User: The target is a bacterial SRPBCC domain-containing protein.

Target sequence: MMNMNETKISKAASGKALIVTRDINAPVDAVWRAWTEAELLDQWWAPKPWKAVTKRMDFTEGGQWFYKMTGPDGEGQWCLVDFGTIDPGKSFTATSVFADEDGNKAPGFPNMYWKNEFTATATGTTITVEMSFDSEAELEQIVGMGFKEGFTMALGNLDELLA

Starting binder: SELKVREAGEDAEVEYRKLLEFWNIKAEVRYEDEELLERLRKRLRRIPHARVMIFMAPDGYLLAFFTVPGDFSEEEVEEIVDEIIRRIREARR

This is the structural model for those sequences.
């Protein structure tokens, strides 16, 4: 079933963060699982035809998610996520970087600071995702690499997964 | 730097600009059928000096994002953009 809600993306007043909101027609515990279990993330996190392929996942405070954003010919980009504070079923923070296959930060790309919030509603869940950077120029670099388009498509995959 | 936009034929354009350590290039191309989509993807997935990600939007658009090292001059990047445009046009023939 198609989700008729739209993804809204705006820039924070500081100029250093993107705020993404979307209503998902699924219970909050299902959306939480989709964001925190590697088997589910691998199904929705990447815009088609790309896929996330998890190498390791430890969803705990201080744990890591290490995965490859993988294209149809096996090409790709490793990403390393360090989980910060976790409030089960409600929110978590993380810092992500582009990385090489050994988990070392790729030079020239920014740190990406995430805060993900999940709020139950009468018809499902509102997600609020804040993606922050050390500078406005780093935000604009990630936007210029297609983040807005890619994340919006990925959230469409999430709708399909939870439909 | 300032965003520059070039046309790459009907319903196709390429934008580029330098930010921090990279030039960011975006090609947005409408396709009418799966054969054209596949020709576009094959021709755009490997551009010299560029790291490429190609997305296939559900509205019938191919989006290709290219990242080129920031130490390339604008003239060198424009040669890369010229090549991207040529490949888009060749895919439509």
């Amino acid at each position: 079933m198609m989700n008729m809600n739209e993804t809204k993306i705006s820039k924070a007043a500081s100029g250093k963060a993107l705020i993404v909101t979307r209503d998902i027609n699924a219970p909050v515990d299902a959306v939480w699982r989709a964001w925190t279990e590697a088997e589910l993330l691998d199904q929705w996190w990447a815009p088609k035809p790309w896929k996330a392929v998890t190498k390791r996942m430890d969803f705990t405070e201080g744990g890591q998610w290490f995965y490859k954003m993988t294209g149809p010919d096996g090409e790709g980009q490793w990403c390393l996520v360090d989980f910060g504070t976790i409030d089960p079923g409600k929110s978590f923070t993380a810092t992500s970087v582009f990385a090489d296959e050994d988990g070392n930060k790729a030079p020239g790309f920014p740190n990406m600071y995430w805060k993900n919030e999940f709020t139950a509603t009468a018809t499902g869940t509102t997600i609020t995702v804040e993606m922050s950077f050390d500078s406005e120029a780093e935000l604009e670099q990630i936007v210029g690499m297609g983040f807005k388009e890619g994340f919006t498509m990925a959230l469409g995959n999430l709708d399909e997964l939870l439909a | 730097s300032e965003l520059k936009v070039r046309e790459a034929g009907e319903d196709a354009e390429v934008e580029y600009r330098k930010l921090l350590e990279f030039w960011n290039i975006k090609a947005e191309v409408r396709y009418e059928d799966e054969e054209l989509l596949e020709r576009l993807r094959k021709r755009l997935r490997r551009i010299p000096h560029a790291r490429v990600m190609i997305f296939m939007a559900p509205d019938g658009y191919l989006l290709a994002f290219f990242t080129v090292p920031g130490d390339f001059s604008e003239e060198e990047v424009e040669e890369i953009v010229d090549e991207i445009i040529r490949r888009i046009r060749e895919a439509r023939r």

All structures and binding outcomes here are computed, not measured.

The first replacement is R45V, in a binder helix, where arginine forms a salt bridge with target D73. Where does this variant stand against the starting design?

Model: Far behind in predicted binding, with no reliable placement on the target. Valine is short and uncharged, so losing the pairing with D73 is a likely cause. The starting design remains the incumbent.

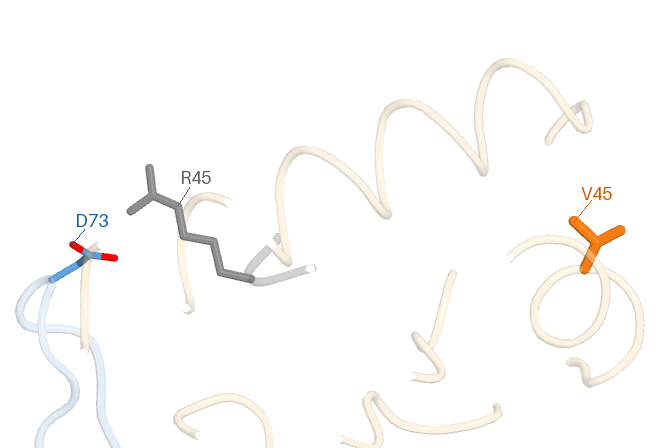
R45V near target D73, overlaid on the starting pose, with the old side chain gray, the new one orange and target residues blue. In every panel, a dashed line is a polar contact in that particular model; the text counts only contacts that most of the models share.

User: Does E21M/F22Y/F65E sacrifice binding strength? Binder E21 touches target G108, F22 meets F109 and Q141, and F65 covers M145, G146 and E149.

Model: Yes, heavily, in the prediction, and no trustworthy complex emerges. F65E would put an acid beside target E149, a plausible problem, though the three replacements cannot be separated.

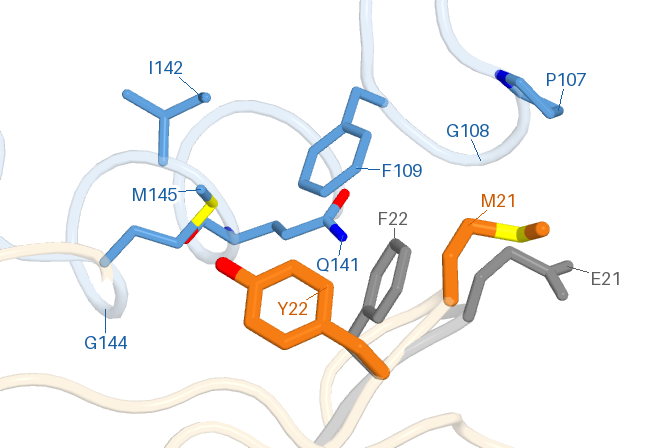
F22Y and E21M overlaid on the starting pose near target G108, F109 and Q141.

User: Binder L19 lies against target E140 and Q141, while K26 forms a salt bridge with E149 and L63 rests against it. Is binding up, down or flat after L19T/K26E/L63V?

Model: Down, as modelled. T19 only grazes its old partners, V63 just brushes target M153, and binder L20 loses target E138. E26 brings a like charge close to E149, so repulsion and thinner packing may both contribute.

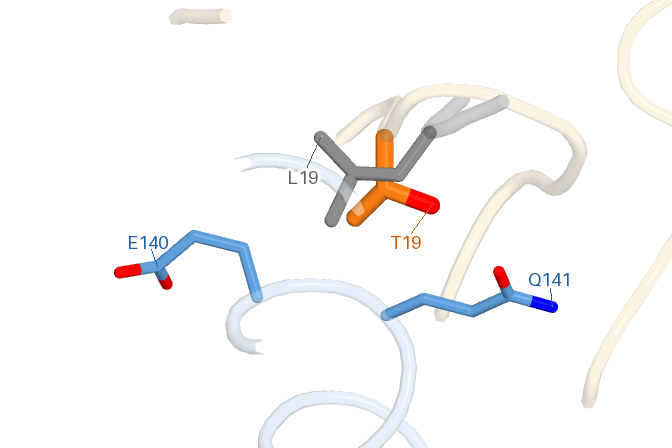
L19T beside target E140 and Q141.

User: How does E21A/M53V/F65Y compare with the incumbent? Binder E21 touches target G108, M53 meets W50, and F65 covers M145, G146 and E149.

Model: It is predicted to fall behind. A21 has no lasting contact, V53 still meets W50, and Y65 adds a hydrogen bond to E149. However, binder K26 loses its bridge to E149 and F22 leaves target F109. The new bond may not repay those losses.

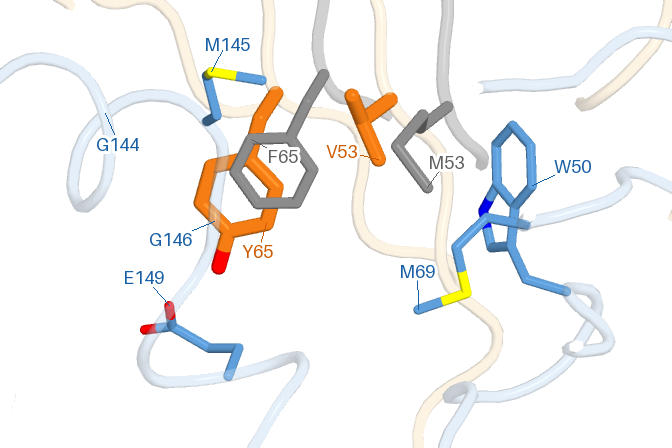
F65Y and M53V with target W50, M145, G146 and E149.

User: Binder F55 sits on a strand, among target P47, W50, G150 and M153. Does F55Y cost binding strength?

Model: Yes, predicted strength drops. Tyrosine keeps the same neighbors, so the contacts alone do not explain it. Its hydroxyl may be poorly accommodated in this largely nonpolar spot.

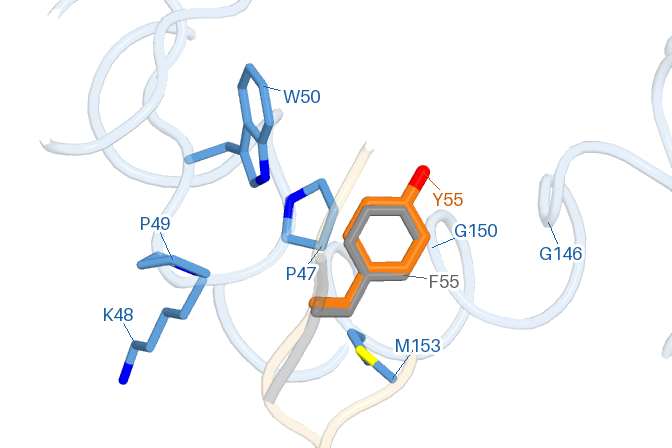
F55Y among target P47, W50, G150 and M153.

User: K26A/M53F/F55Y pairs that tyrosine with changes at binder K26, which bridges to target E149, and M53, which meets W50. Up, down or flat?

Model: Down in the prediction. A26 gives up the bridge, F53 contacts target M145 instead of W50, and Y55 adds G146. F55Y is unfavorable alone, so the other replacements cannot be judged individually.

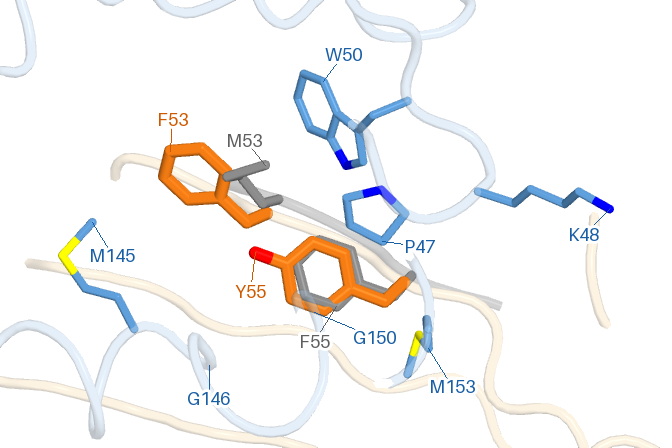
F55Y and M53F near target P47, W50, M145 and M153.

User: Where does L19K/E21F/A57G stand? Binder L19 contacts target E140 and Q141, E21 touches G108, and A57 skims M153.

Model: Behind the incumbent in computed binding. The binder shifts: K19 keeps only E140, F21 lies against E136, A137 and E140, and G57 still skims M153. Backbone hydrogen bonds form to E140, but binder F22 leaves F109 and binder E38 approaches the like-charged target D73, which may offset the gains.

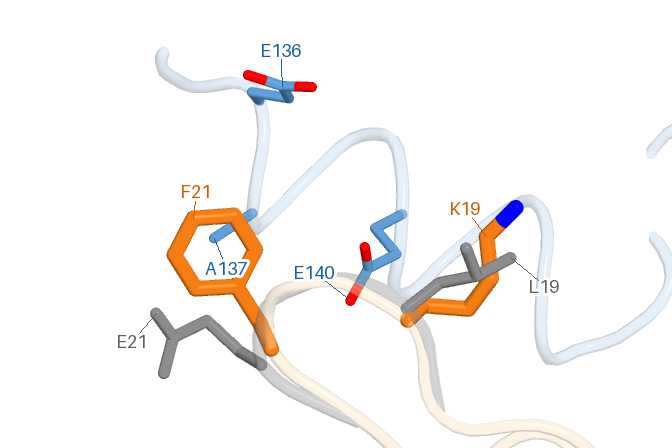
E21F and L19K near target E136, A137 and E140, with the old binder overlaid on the new pose.

User: Does F22R sacrifice binding? The binder's phenylalanine rests against target F109 and Q141.

Model: Yes, the predicted loss is large, and the binder finds no dependable position. A long, positively charged side chain may fit poorly beside the F109 ring.

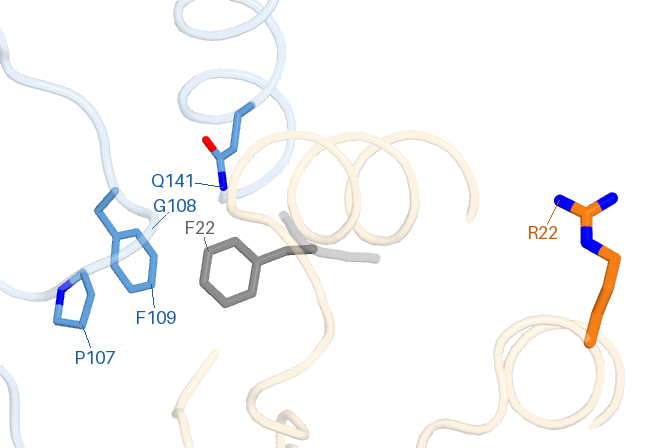
F22R overlaid on the starting pose near target F109 and Q141.

User: Binder R51, on a strand, hydrogen-bonds to target Q77. Up, down or flat after R51L?

Model: Sharply down, as computed, with no convincing bound arrangement. Leucine cannot make that hydrogen bond, but this variant alone does not establish the cause.

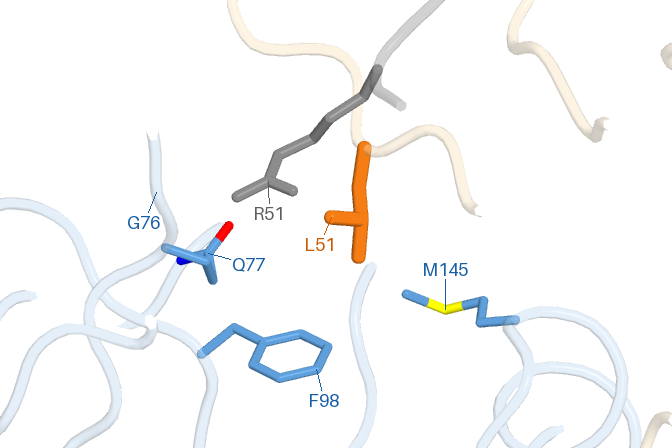
R51L overlaid on the starting pose near target G76 and Q77.

User: R51P replaces the same Q77-bonded arginine. Where does it stand against the incumbent?

Model: About level in predicted binding, so the incumbent stays. Proline makes no persistent target contact, which suggests the Q77 bond is dispensable. Leucine's poor result presumably has another cause, one the contacts do not reveal.

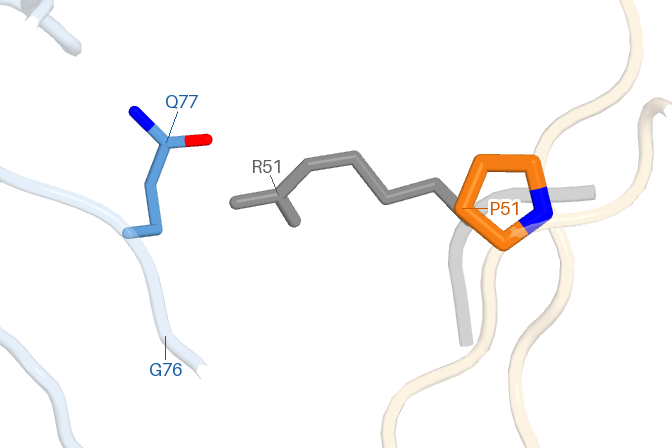
R51P beside target G76 and Q77.

User: Binder M56, on the same strand, touches target P49. Does M56L give up binding strength?

Model: No, predicted strength improves, and this variant becomes the incumbent. L56 contacts both K48 and P49, and its backbone hydrogen-bonds to that of K48. Binder R41 gains target P72, R51 gains F109 and F55 gains G146, while contacts with E138 and G108 disappear. The branched, less flexible leucine may seat the strand more snugly against this target loop.

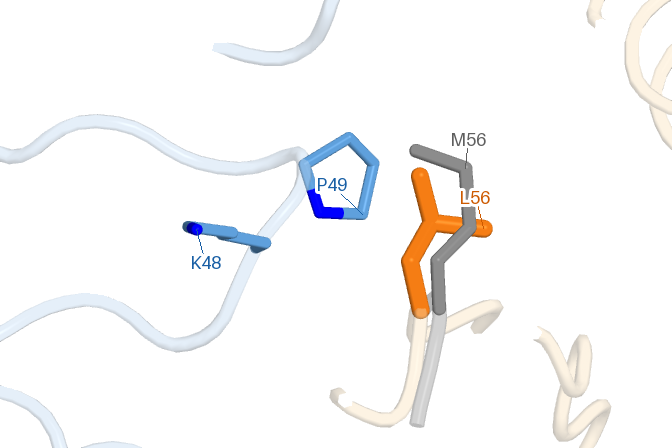
M56L against target K48 and P49.

User: In this incumbent, binder E21 touches target A137, F22 meets Q141, and R41 contacts P72 and forms a salt bridge with D73. Up, down or flat after E21K/F22Q/R41Y?

Model: Up in the prediction, and all three replacements carry forward. K21 and Q22 keep their predecessors' partners. Y41 stays against P72 and trades the bridge for a hydrogen bond to target E75. An aromatic ring suits proline, and lysine may suit the acidic helix around A137, but no replacement can take sole credit.

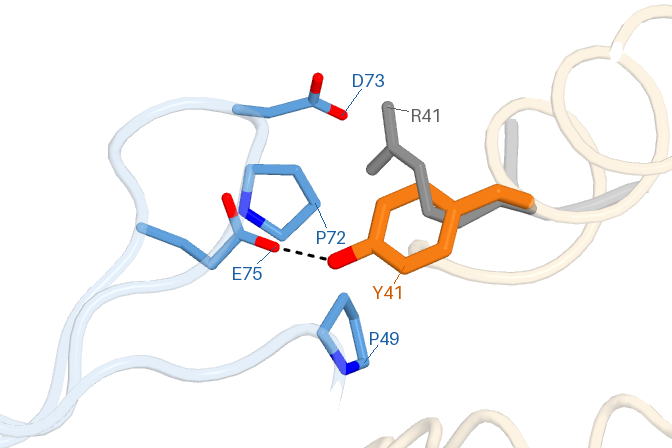
R41Y near target P72, D73 and E75.

User: Where does R30K/R45H/H49G stand? Binder R30 and H49 have no regular target partners, while R45 lies against target D73 in a salt bridge.

Model: Far behind in predicted binding, without a credible complex. R45H is the natural suspect because it alone alters a direct contact, though the others could affect the binder's fold.

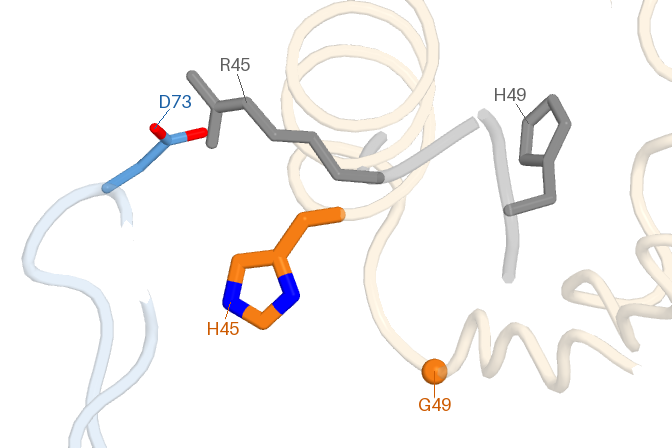
R45H and H49G overlaid on the incumbent's pose near target D73.

User: Does L19M/F55E/F65R sacrifice strength? Binder L19 touches target E140, F55 sits among P47, W50, G146, G150 and M153, and F65 covers M145, G146 and E149.

Model: Yes, the computed loss is severe, and the binder's placement becomes uncertain. Putting charges in place of both rings probably spoils the hydrophobic center of the interface, although the individual effects are unknown.

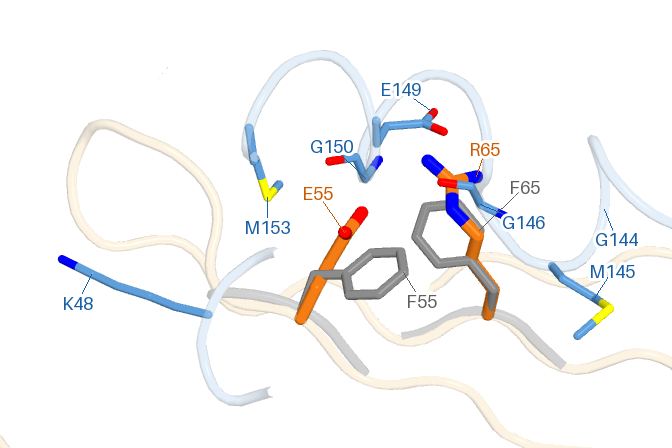
F55E and F65R overlaid on the incumbent's pose near target M145, E149 and M153.

User: R45H by itself changes only the binder arginine paired with target D73. Up, down or flat?

Model: Steeply down in the prediction, with no reliable docking. This replacement is therefore enough for a loss like that of R30K/R45H/H49G. Histidine is shorter and mostly neutral, so, like valine, it probably cannot sustain the salt bridge.

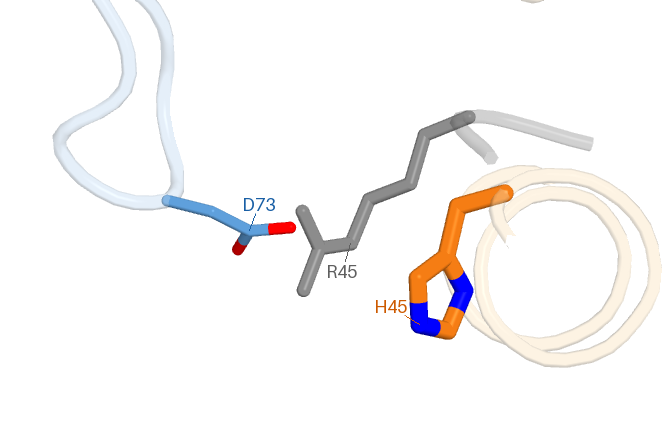
R45H overlaid on the incumbent's pose beside target D73.

User: How does L19H/Q22Y/R45Y compare? Binder L19 contacts target E140, Q22 meets Q141, and R45 pairs with D73.

Model: It trails the incumbent in modelled binding. H19 hardly reaches E140, Y22 stays on Q141, and Y45 contacts target E75 instead of D73. The missing bridge again fits the loss, though here a bound pose survives, perhaps helped by tyrosine's alternative contact.

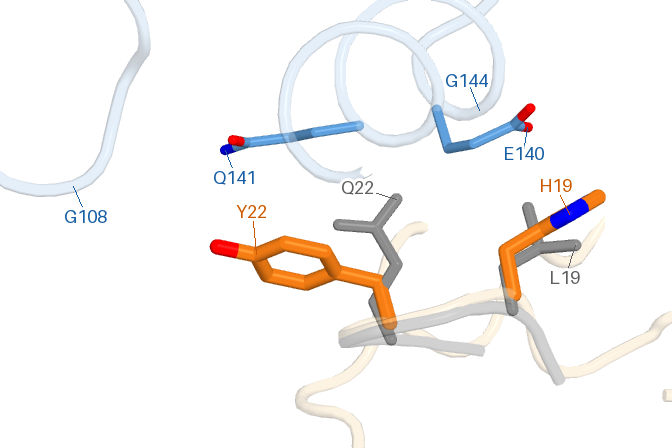
Q22Y and L19H near target E140 and Q141.

User: Does E10P/L20A/N24A cost binding strength? Binder E10 has no stable target contact. L20 now touches target E136, A137 and E140, with a backbone hydrogen bond to E140, and N24 lies against G144.

Model: No, predicted strength rises, making this the incumbent. P10 stays out of contact, A20 keeps only A137, and A24 remains against G144. Binder Q22 gains a hydrogen bond to the Q141 backbone, and binder T67 reaches target M145. Smaller side chains may let the target helix settle closer, and proline may stiffen its binder loop, but these effects are not isolated.

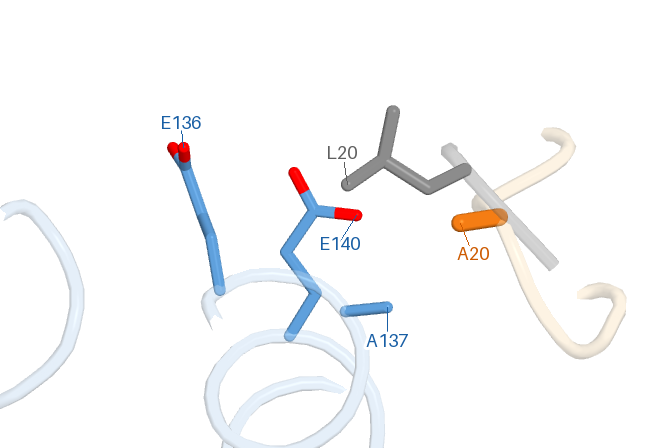
L20A near target E136, A137 and E140.

User: Binder L63 now rests against target E149 and M153. Up, down or flat after L63F?

Model: Essentially flat, as predicted, so leucine stays. Phenylalanine meets the same residues, and its extra bulk apparently adds little.

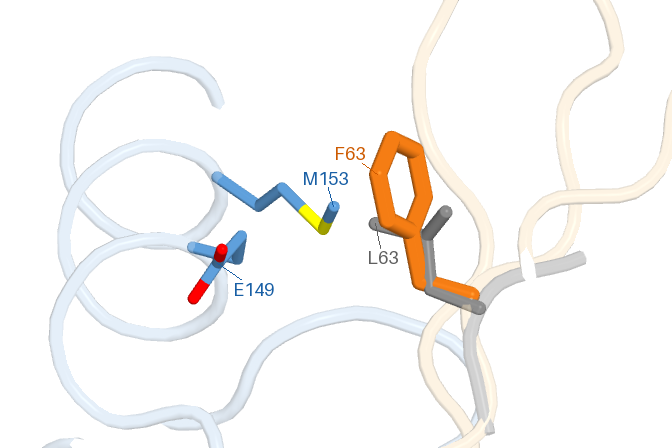
L63F against target E149 and M153.

User: Which design is best overall, and what does this target want from a binder?

Model: The best carries E10P/L20A/E21K/F22Q/N24A/R41Y/M56L. Its predicted binding is far better than the starting design's, and its interface is modelled with confidence.

Final binder: SELKVREAGPDAEVEYRKLAKQWAIKAEVRYEDEELLERLYKRLRRIPHARVMIFLAPDGYLLAFFTVPGDFSEEEVEEIVDEIIRRIREARR

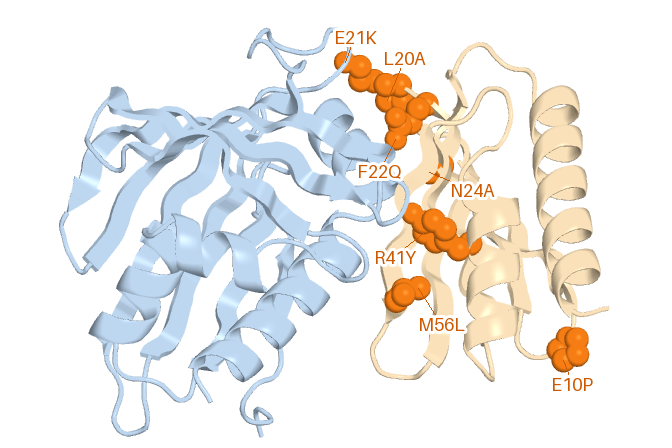
The final complex, with the target pale blue, the binder pale orange and side chains that differ from the start as orange spheres.

The predictions favor a hydrophobic center, with binder F55 among target P47, W50 and M153, M53 against W50, and F65 over M145 and G146. Binder I54 and L56 add backbone hydrogen bonds to target W50 and K48, and leucine at 56 is the one replacement predicted to help by itself. Leucine or phenylalanine serves at binder position 63.

Around that center, they favor binder R45 paired with target D73 and, on less direct evidence, K26 paired with E149. Tyrosine at 41, by target P72 and E75, and small residues at 20 and 24 with K21 and Q22 along the target helix all have support, but only in combination.

They argue against removing the arginine at 45, adding a hydroxyl at 55, or placing arginine at 22 or leucine at 51. Variants that bring acids near target E149 or put charges at 55 and 65 also fare poorly, so the predictions favor keeping the center nonpolar and facing the target's D73 and E149 with positive charge.